# Mutating a nanobody against bacterial ferritin

Ferritin is an iron-storage protein, and the target here was a bacterial version, possibly only part of the full chain. The nanobody's site was a helical surface where aromatic side chains lie among charged ones.

Target sequence: MLKAPMIEKLNEQMNLELYSSLLYQQMSAWCSFNSFEGAAAFLRRHAQEEMTHMQRLFDYLTDTGSLPRINTVQSPVAEYASLDELFRVTYEHEQLITSKIK

Starting nanobody: EVQLVESGGGVVQPGGSLRLSCAASGFISKFVVMYWYRQAAGIERELIASIVGDDVLYYVDSVKGRFTISRDNSENTMYLQMNSLRAEDTGLYYCAKLKPSSGGFYSPNSDDNRVWGQGTLVTVSS

Here is the predicted structure of the unmutated complex.
Amino acid sequence: MLKAPMIEKLNEQMNLELYSSLLYQQMSAWCSFNSFEGAAAFLRRHAQEEMTHMQRLFDYLTDTGSLPRINTVQSPVAEYASLDELFRVTYEHEQLITSKIK
Amino acid sequence: EVQLVESGGGVVQPGGSLRLSCAASGFISKFVVMYWYRQAAGIERELIASIVGDDVLYYVDSVKGRFTISRDNSENTMYLQMNSLRAEDTGLYYCAKLKPSSGGFYSPNSDDNRVWGQGTLVTVSS
Repeated sequence: MLKAPMIEKLNEQMNLELYSSLLYQQMSAWCSFNSFEGAAAFLRRHAQEEMTHMQRLFDYLTDTGSLPRINTVQSPVAEYASLDELFRVTYEHEQLITSKIK
Repeated sequence: EVQLVESGGGVVQPGGSLRLSCAASGFISKFVVMYWYRQAAGIERELIASIVGDDVLYYVDSVKGRFTISRDNSENTMYLQMNSLRAEDTGLYYCAKLKPSSGGFYSPNSDDNRVWGQGTLVTVSS
């Protein structure tokens, strides 16, 4: 039996993983458009990994008797000044996610 | 801050091979871009290869097909396998990593955002 504070934290984490997947997918599109195919491949793979993580949390909530709730998803930034800027944003996003898993 | 130390440089004949290593003093996220640069005497540093996670981002045309960048994230080590070396490959080889902006998530000032190693000398002489 999961308690309500735990359900809320898991649901928040699930939504964060969903946003991360969409962010990386959007970044991969910018990379492909600008012919950065190695970067596009990396980001597309990680978009899929984040979706897998989201699905695991979704399934865990369902399997333990809770209703997962998908929140409003903000549109990710679509344009970047450079590949370095894109990866700086990526790294800072990963640090933010890590700090929220307390 | 994580420190980077290059090794594996030396003297080699044209056509020979060397493998350079770049060891980090601590963990480097797979999302952090890592780079190899080289510098010949009297010339500005030249980016020759870059990698993020296991995915190669860039090779300069002069090394394509001869050099291979790779990364062992479990060992916090990046490598440069250099084959078919030529005299023009002689120079000081530096590894570098991208560091996060200290001022915020969206910063246009990206040109000085590298952490550099000390360099390892490669000499290709006949």

All structures and binding effects described here were computed, and none is an experimental measurement. Residues are numbered sequentially along each chain, without an antibody numbering scheme.

At the start, all three binding loops met the target. CDR1 lay against ferritin's F42, H46 and Y91, CDR2 reached G38, A39, R45 and F87, and CDR3 touched the stretch from D84 to E92. Each variant was built on the running best and compared with it.

## S29I and F31V

In the nanobody's CDR1, S29 rested against ferritin's Y91, while F31 nestled among Y24, F42, H46, T90 and E94. In the prediction, S29I with F31V seemed to hurt binding badly.

No reliable pose emerged. Valine probably could not fill the space left by the ring, though the bulkier residue at 29 may also have contributed. Neither mutation was kept.

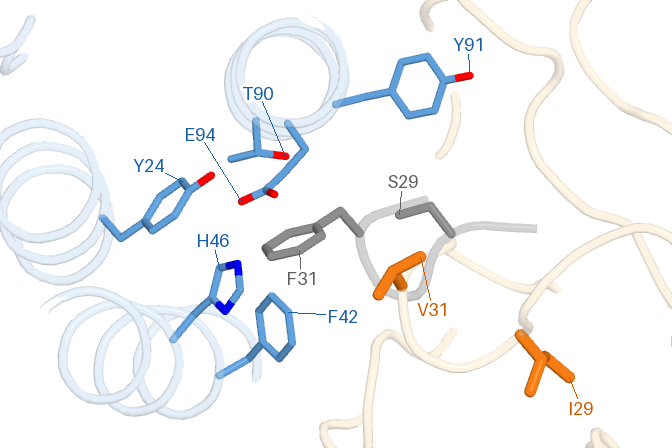
S29I and F31V near ferritin's F42, H46 and Y91, with old side chains in gray, new ones in orange and target residues in blue. Each close-up shows one of several predicted models, with close polar atoms joined by dashes; some don't hold up in repeat predictions, and the text doesn't count them.

## L57M

The nanobody's L57, in CDR2, lay over ferritin's G38 and A39. Following L57M, the binder was expected to hold the target far less tightly.

The complex could not be placed with confidence. Glycine and alanine leave the helix backbone exposed, and flexible methionine may cover that surface less snugly than leucine. The starting design stayed ahead.

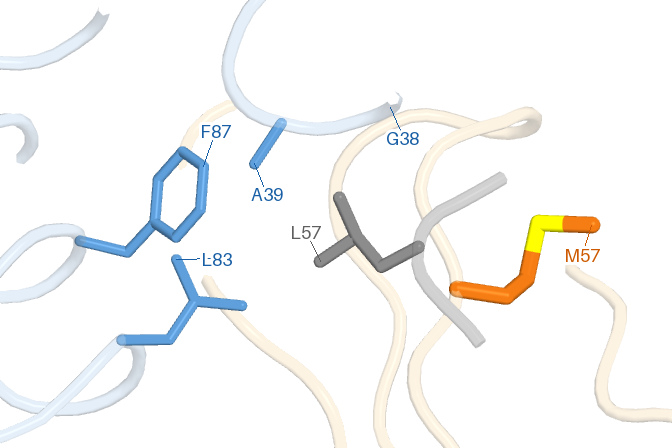
L57M beside ferritin's G38, A39, L83 and F87.

## K30D and F105P

K30 in CDR1 leaned on ferritin's H46 and formed a salt bridge with E49, while F105 in CDR3 only grazed the target's E92. The modeled complex suggested that K30D with F105P tightened binding.

D30 just brushed ferritin's F42, and P105 made no lasting contact, so the contacts do not explain the gain. Proline may have stiffened CDR3 usefully, but neither mutation can be credited alone. The pair became the running best.

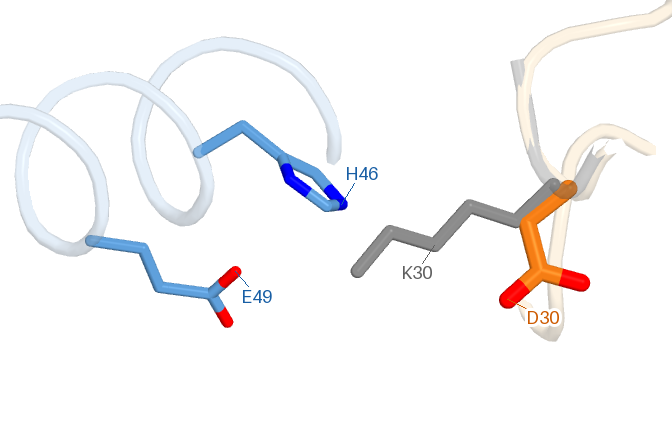
K30D with ferritin's H46 and E49.

## V52M

V52 in CDR2 sat against two ferritin rings, F42 and F87. After V52M, the predicted affinity was much lower.

There was no trustworthy pose to inspect. Methionine is also hydrophobic, so its extra length was the likelier problem in a space that fitted compact valine. V52 was retained.

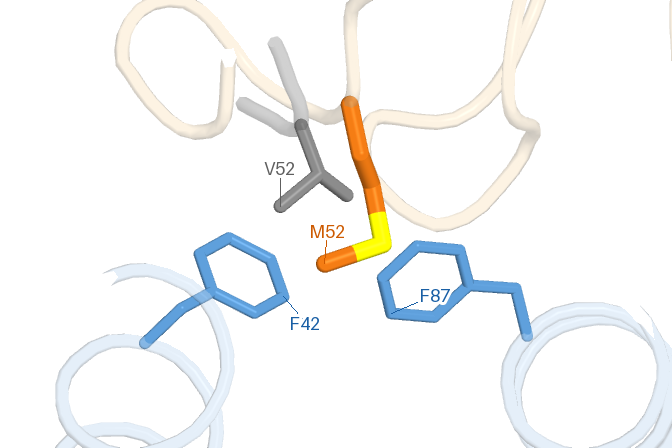
V52M next to ferritin's F42 and F87.

## D30E

The nanobody's D30 made only glancing contact with ferritin's F42. Introduced into the running best, D30E produced a gain in computed binding.

E30 rested against the target's H46 and hydrogen-bonded to it, although the binder's S101 lost contact with ferritin's R88. One extra methylene apparently let the same charge reach the histidine. The mutation was carried forward.

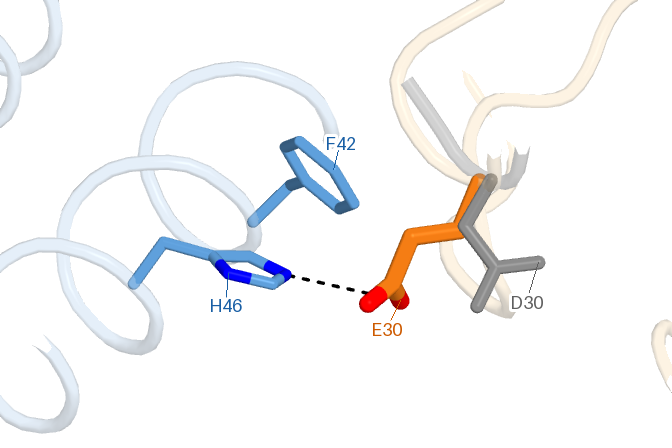
D30E alongside ferritin's F42 and H46.

## Y106L

Y106 in CDR3 had touched ferritin's E85 at the start but had no stable contact in the running best. In the model, Y106L seemed to help binding greatly.

L106 settled against the target's D84, E85 and R88. New hydrogen bonds joined the binder's G104 backbone to R88 and its N113 to D84, while its Y35 lost a hydrogen bond to D84 and its L98 lost contact with R88. The smaller leucine may have fitted against the carbon portions of these charged side chains and let the loop seat better. This became the running best.

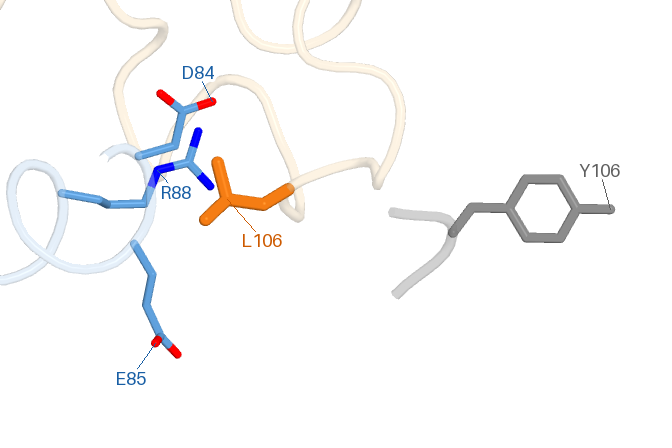
Y106L near ferritin's D84, E85 and R88, with the old binder laid onto the new pose.

## L57Q

L57 in CDR2 still covered ferritin's G38 and A39. Following L57Q, the nanobody was predicted to bind much less tightly.

Q57 hydrogen-bonded to the backbone of both residues and touched the target's F36 and L83. However, the pose shifted, breaking the binder's G104 bond to R88 and its L106 contact with D84. The new polar contacts seemingly came at the expense of CDR3's fit, and leucine stayed.

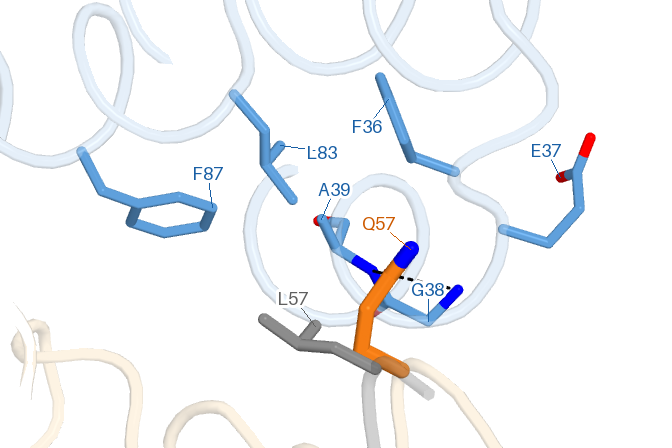
L57Q among ferritin's F36, G38, A39 and L83.

## D55E and L57Y

In CDR2, D55 touched ferritin's F42 and formed a salt bridge with R45, while L57 sat on G38 and A39. The modeled complex suggested that D55E with L57Y loosened binding sharply.

No dependable pose was found. Tyrosine may have been too large so near the target's backbone, but this variant alone could not separate the two mutations. Both were dropped.

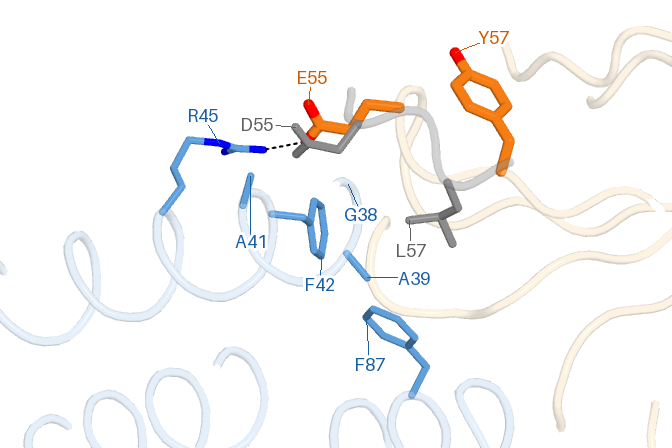
D55E and L57Y with ferritin's G38, A39, F42 and R45.

## F31I

In the running best, F31 of CDR1 contacted ferritin's Y24, F42, H46, T90, Y91 and E94. After F31I, the computed affinity was lower.

I31 kept most of those neighbors but no longer reached Y24, and the binder's E30 came close to the target's like-charged E49. Shorter reach and charge repulsion could both have mattered. Phenylalanine was kept.

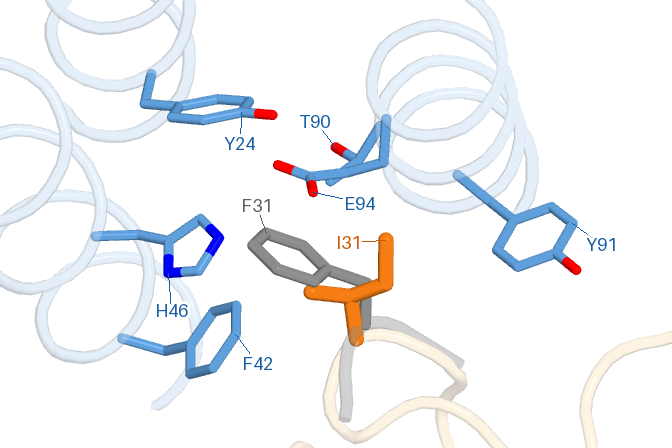
F31I among ferritin's Y24, F42, H46, T90, Y91 and E94.

## D55E

The nanobody's D55, which met ferritin's F42 and R45, was now changed alone. Introduced into the running best, D55E produced essentially no change in predicted binding.

E55 preserved both the F42 contact and the salt bridge, suggesting that either acid serves here. That points to L57Y as the likely cause of the earlier pair's loss. The running best kept D55.

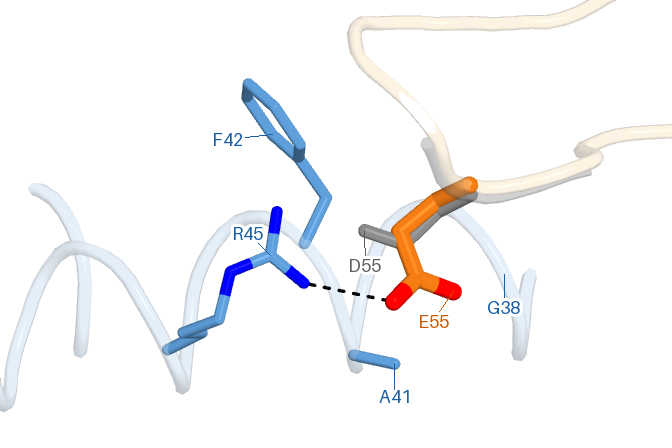
D55E beside ferritin's F42 and R45.

## F31L

The ring of the binder's F31 spanned the pocket from ferritin's Y24 to Y91 and E94. By the prediction, F31L seemed to hurt binding.

L31 held on to the target's F42, H46 and E94 but lost Y24, T90 and Y91. Added contacts from the binder's L57 to F87 and its L98 to R88 did not compensate. Like isoleucine, leucine probably lacked the ring's reach and flat face, and it was set aside.

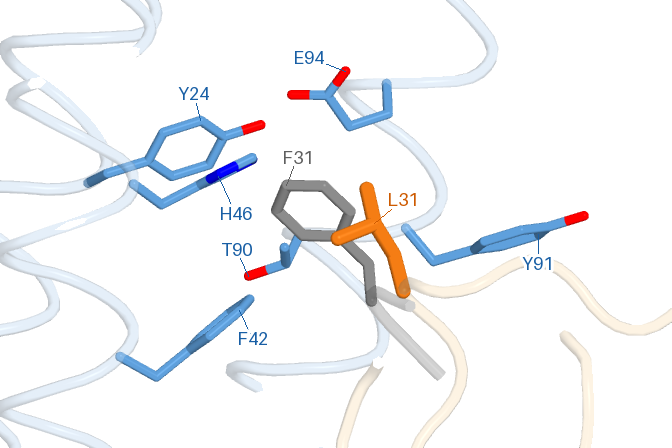
F31L with ferritin's Y24, F42, H46, T90, Y91 and E94.

## Y35K

Y35 in CDR1 by now only skimmed ferritin's D84. Following Y35K, the nanobody was expected to bind far more weakly.

No credible pose remained, so contacts offer no explanation. Lysine near an aspartate looks attractive, but the tyrosine may have been supporting the nanobody's own loops. It stayed in place.

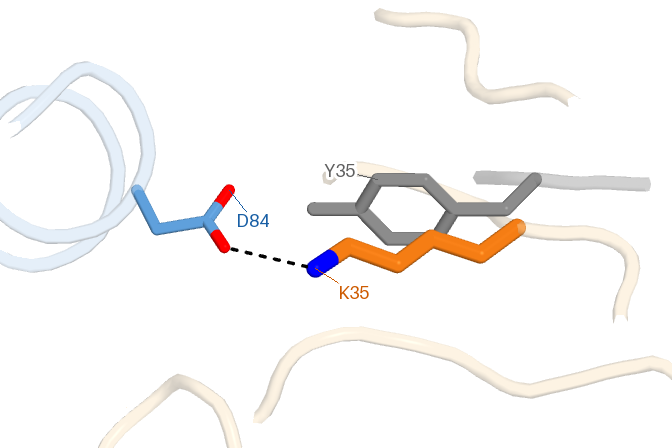
Y35K near ferritin's D84.

## E30D and L98F

In the running best, E30 of CDR1 lightly touched ferritin's F42 and H46, and L98 of CDR3 pressed against D84 and F87. The modeled complex suggested that E30D with L98F greatly weakened binding.

D30 lay against F42 and H46, but F98 lost leucine's partners and merely grazed the target's Y91. Contacts shifted in CDR2, and the binder's S29 and V33 came away from Y91 and F87, respectively. The larger ring may have pried the interface apart, though undoing D30E could share the blame. Neither mutation was adopted.

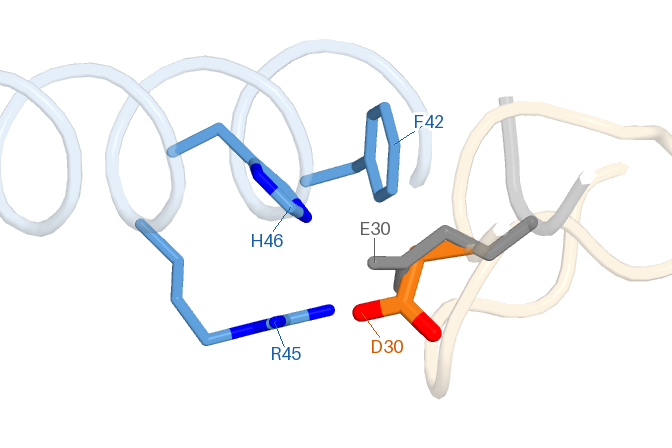
E30D with ferritin's F42, R45 and H46.

## E30D and V56G

Both binder residues made only light contact, E30 with ferritin's F42 and H46, and V56 in CDR2 with G38. After E30D with V56G, the predicted affinity was far lower.

D30 brushed F42, and G56 skimmed G38, A39 and F42. The binder's D54 gained a salt bridge to R45, but its D55 left F42 and its L57 left G38 and A39. Glycine may have let CDR2 slip, although its effect was not isolated. The running best was unchanged.

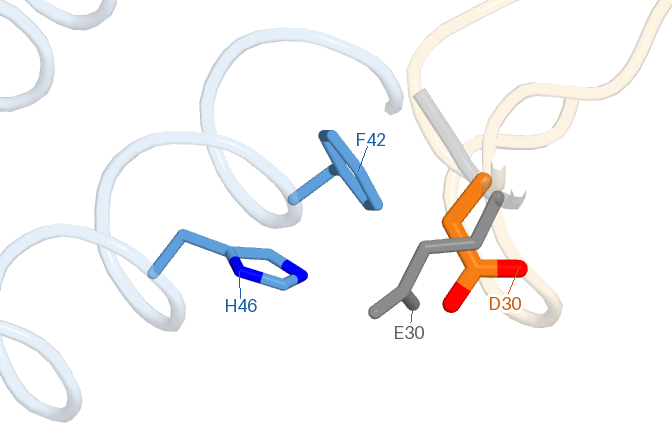
E30D next to ferritin's F42 and H46.

## F31K

The nanobody's F31 occupied the largely aromatic pocket around ferritin's Y24, F42 and Y91. Introduced into the running best, F31K produced a large loss in computed binding.

The model gave no convincing pose. Losing the ring while burying a charge was probably too costly, even with the target's E94 nearby. The variant was discarded.

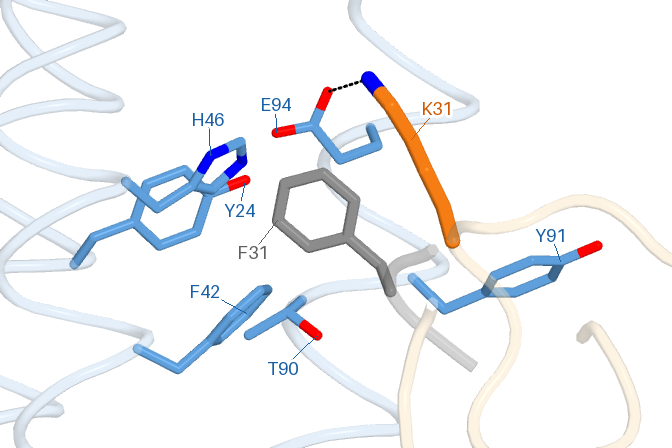
F31K among ferritin's Y24, F42, Y91 and E94.

## S110Y

S110 in CDR3 scarcely reached ferritin's D84. In the prediction, S110Y seemed to hurt binding severely.

Y110 lay against the target's R88, but the backbone hydrogen bonds from the binder's P100 and G104 to that arginine disappeared, as did L106's contact with D84. Gains elsewhere, including a restored bond from the binder's Y35 to D84, were not enough. The bulky ring likely disturbed CDR3's fit around R88, and serine was retained.

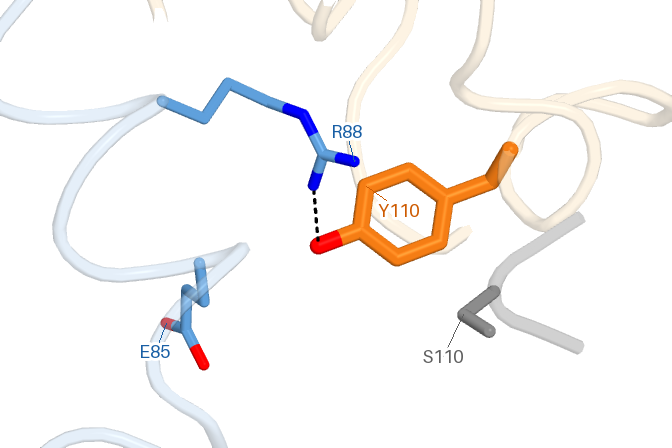
S110Y near ferritin's E85 and R88, with the old binder laid onto the new pose.

## L57I

The binder's L57, resting on ferritin's G38 and A39, was exchanged for its isomer. Following L57I, the nanobody was predicted to bind far less tightly.

No pose could be assigned reliably. Isoleucine matches leucine in size and hydrophobicity but branches nearer the backbone, so shape probably mattered here, consistent with the methionine, glutamine and tyrosine variants. Leucine remained.

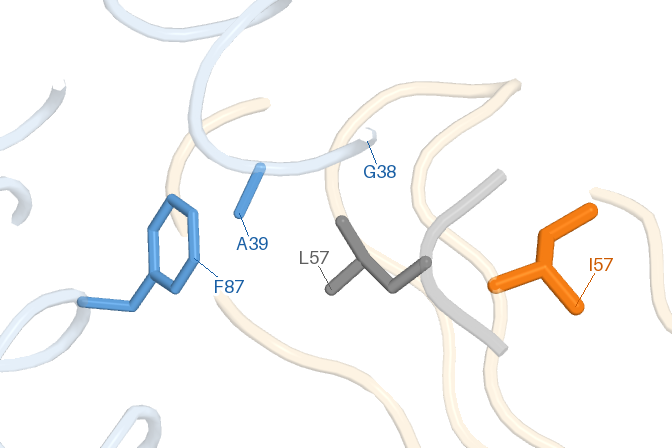
L57I beside ferritin's G38, A39 and F87.

## K30E, F105P and Y106L together

The best design overall was the one reached with Y106L. It carried K30E (by way of aspartate), F105P and Y106L, had a confidently modeled interface, and was predicted to bind far better than the start.

Final nanobody: EVQLVESGGGVVQPGGSLRLSCAASGFISEFVVMYWYRQAAGIERELIASIVGDDVLYYVDSVKGRFTISRDNSENTMYLQMNSLRAEDTGLYYCAKLKPSSGGPLSPNSDDNRVWGQGTLVTVSS

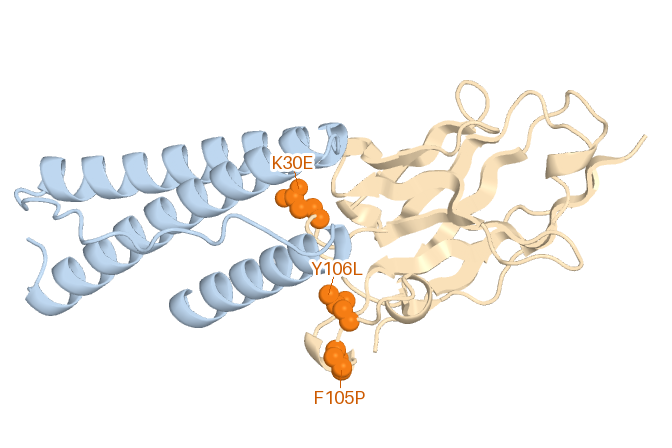
The whole final complex, with ferritin in pale blue, the nanobody in pale orange and the side chains changed by K30E, F105P and Y106L as orange spheres.

## What this ferritin wants from a binder

The predictions favor closely fitted hydrophobic side chains at the center of the interface. That means phenylalanine at binder position 31 for the pocket around ferritin's Y24, F42 and Y91, compact valine at 52 against F42 and F87, and leucine at 57 over G38 and A39. The binder's S29, V32, V33 and L98 complete the cover of the target's Y91 and F87.

Around that center, they favor glutamate at binder position 30 near ferritin's H46, either acid at 55 for R45, and leucine at 106 against D84, E85 and R88. CDR3 did best with its backbone hydrogen-bonded to the target's R88 and with its N113 and R114 engaging D84.

The predictions argue against smaller or charged residues at binder position 31, a longer chain at 52, lysine at 35, a bulky ring at 110 and even conservative replacements at 57. L98F and V56G also look risky, though each was tested only alongside E30D. A new local contact is unlikely to pay if it unseats CDR2 or pulls CDR3's backbone away from ferritin's R88.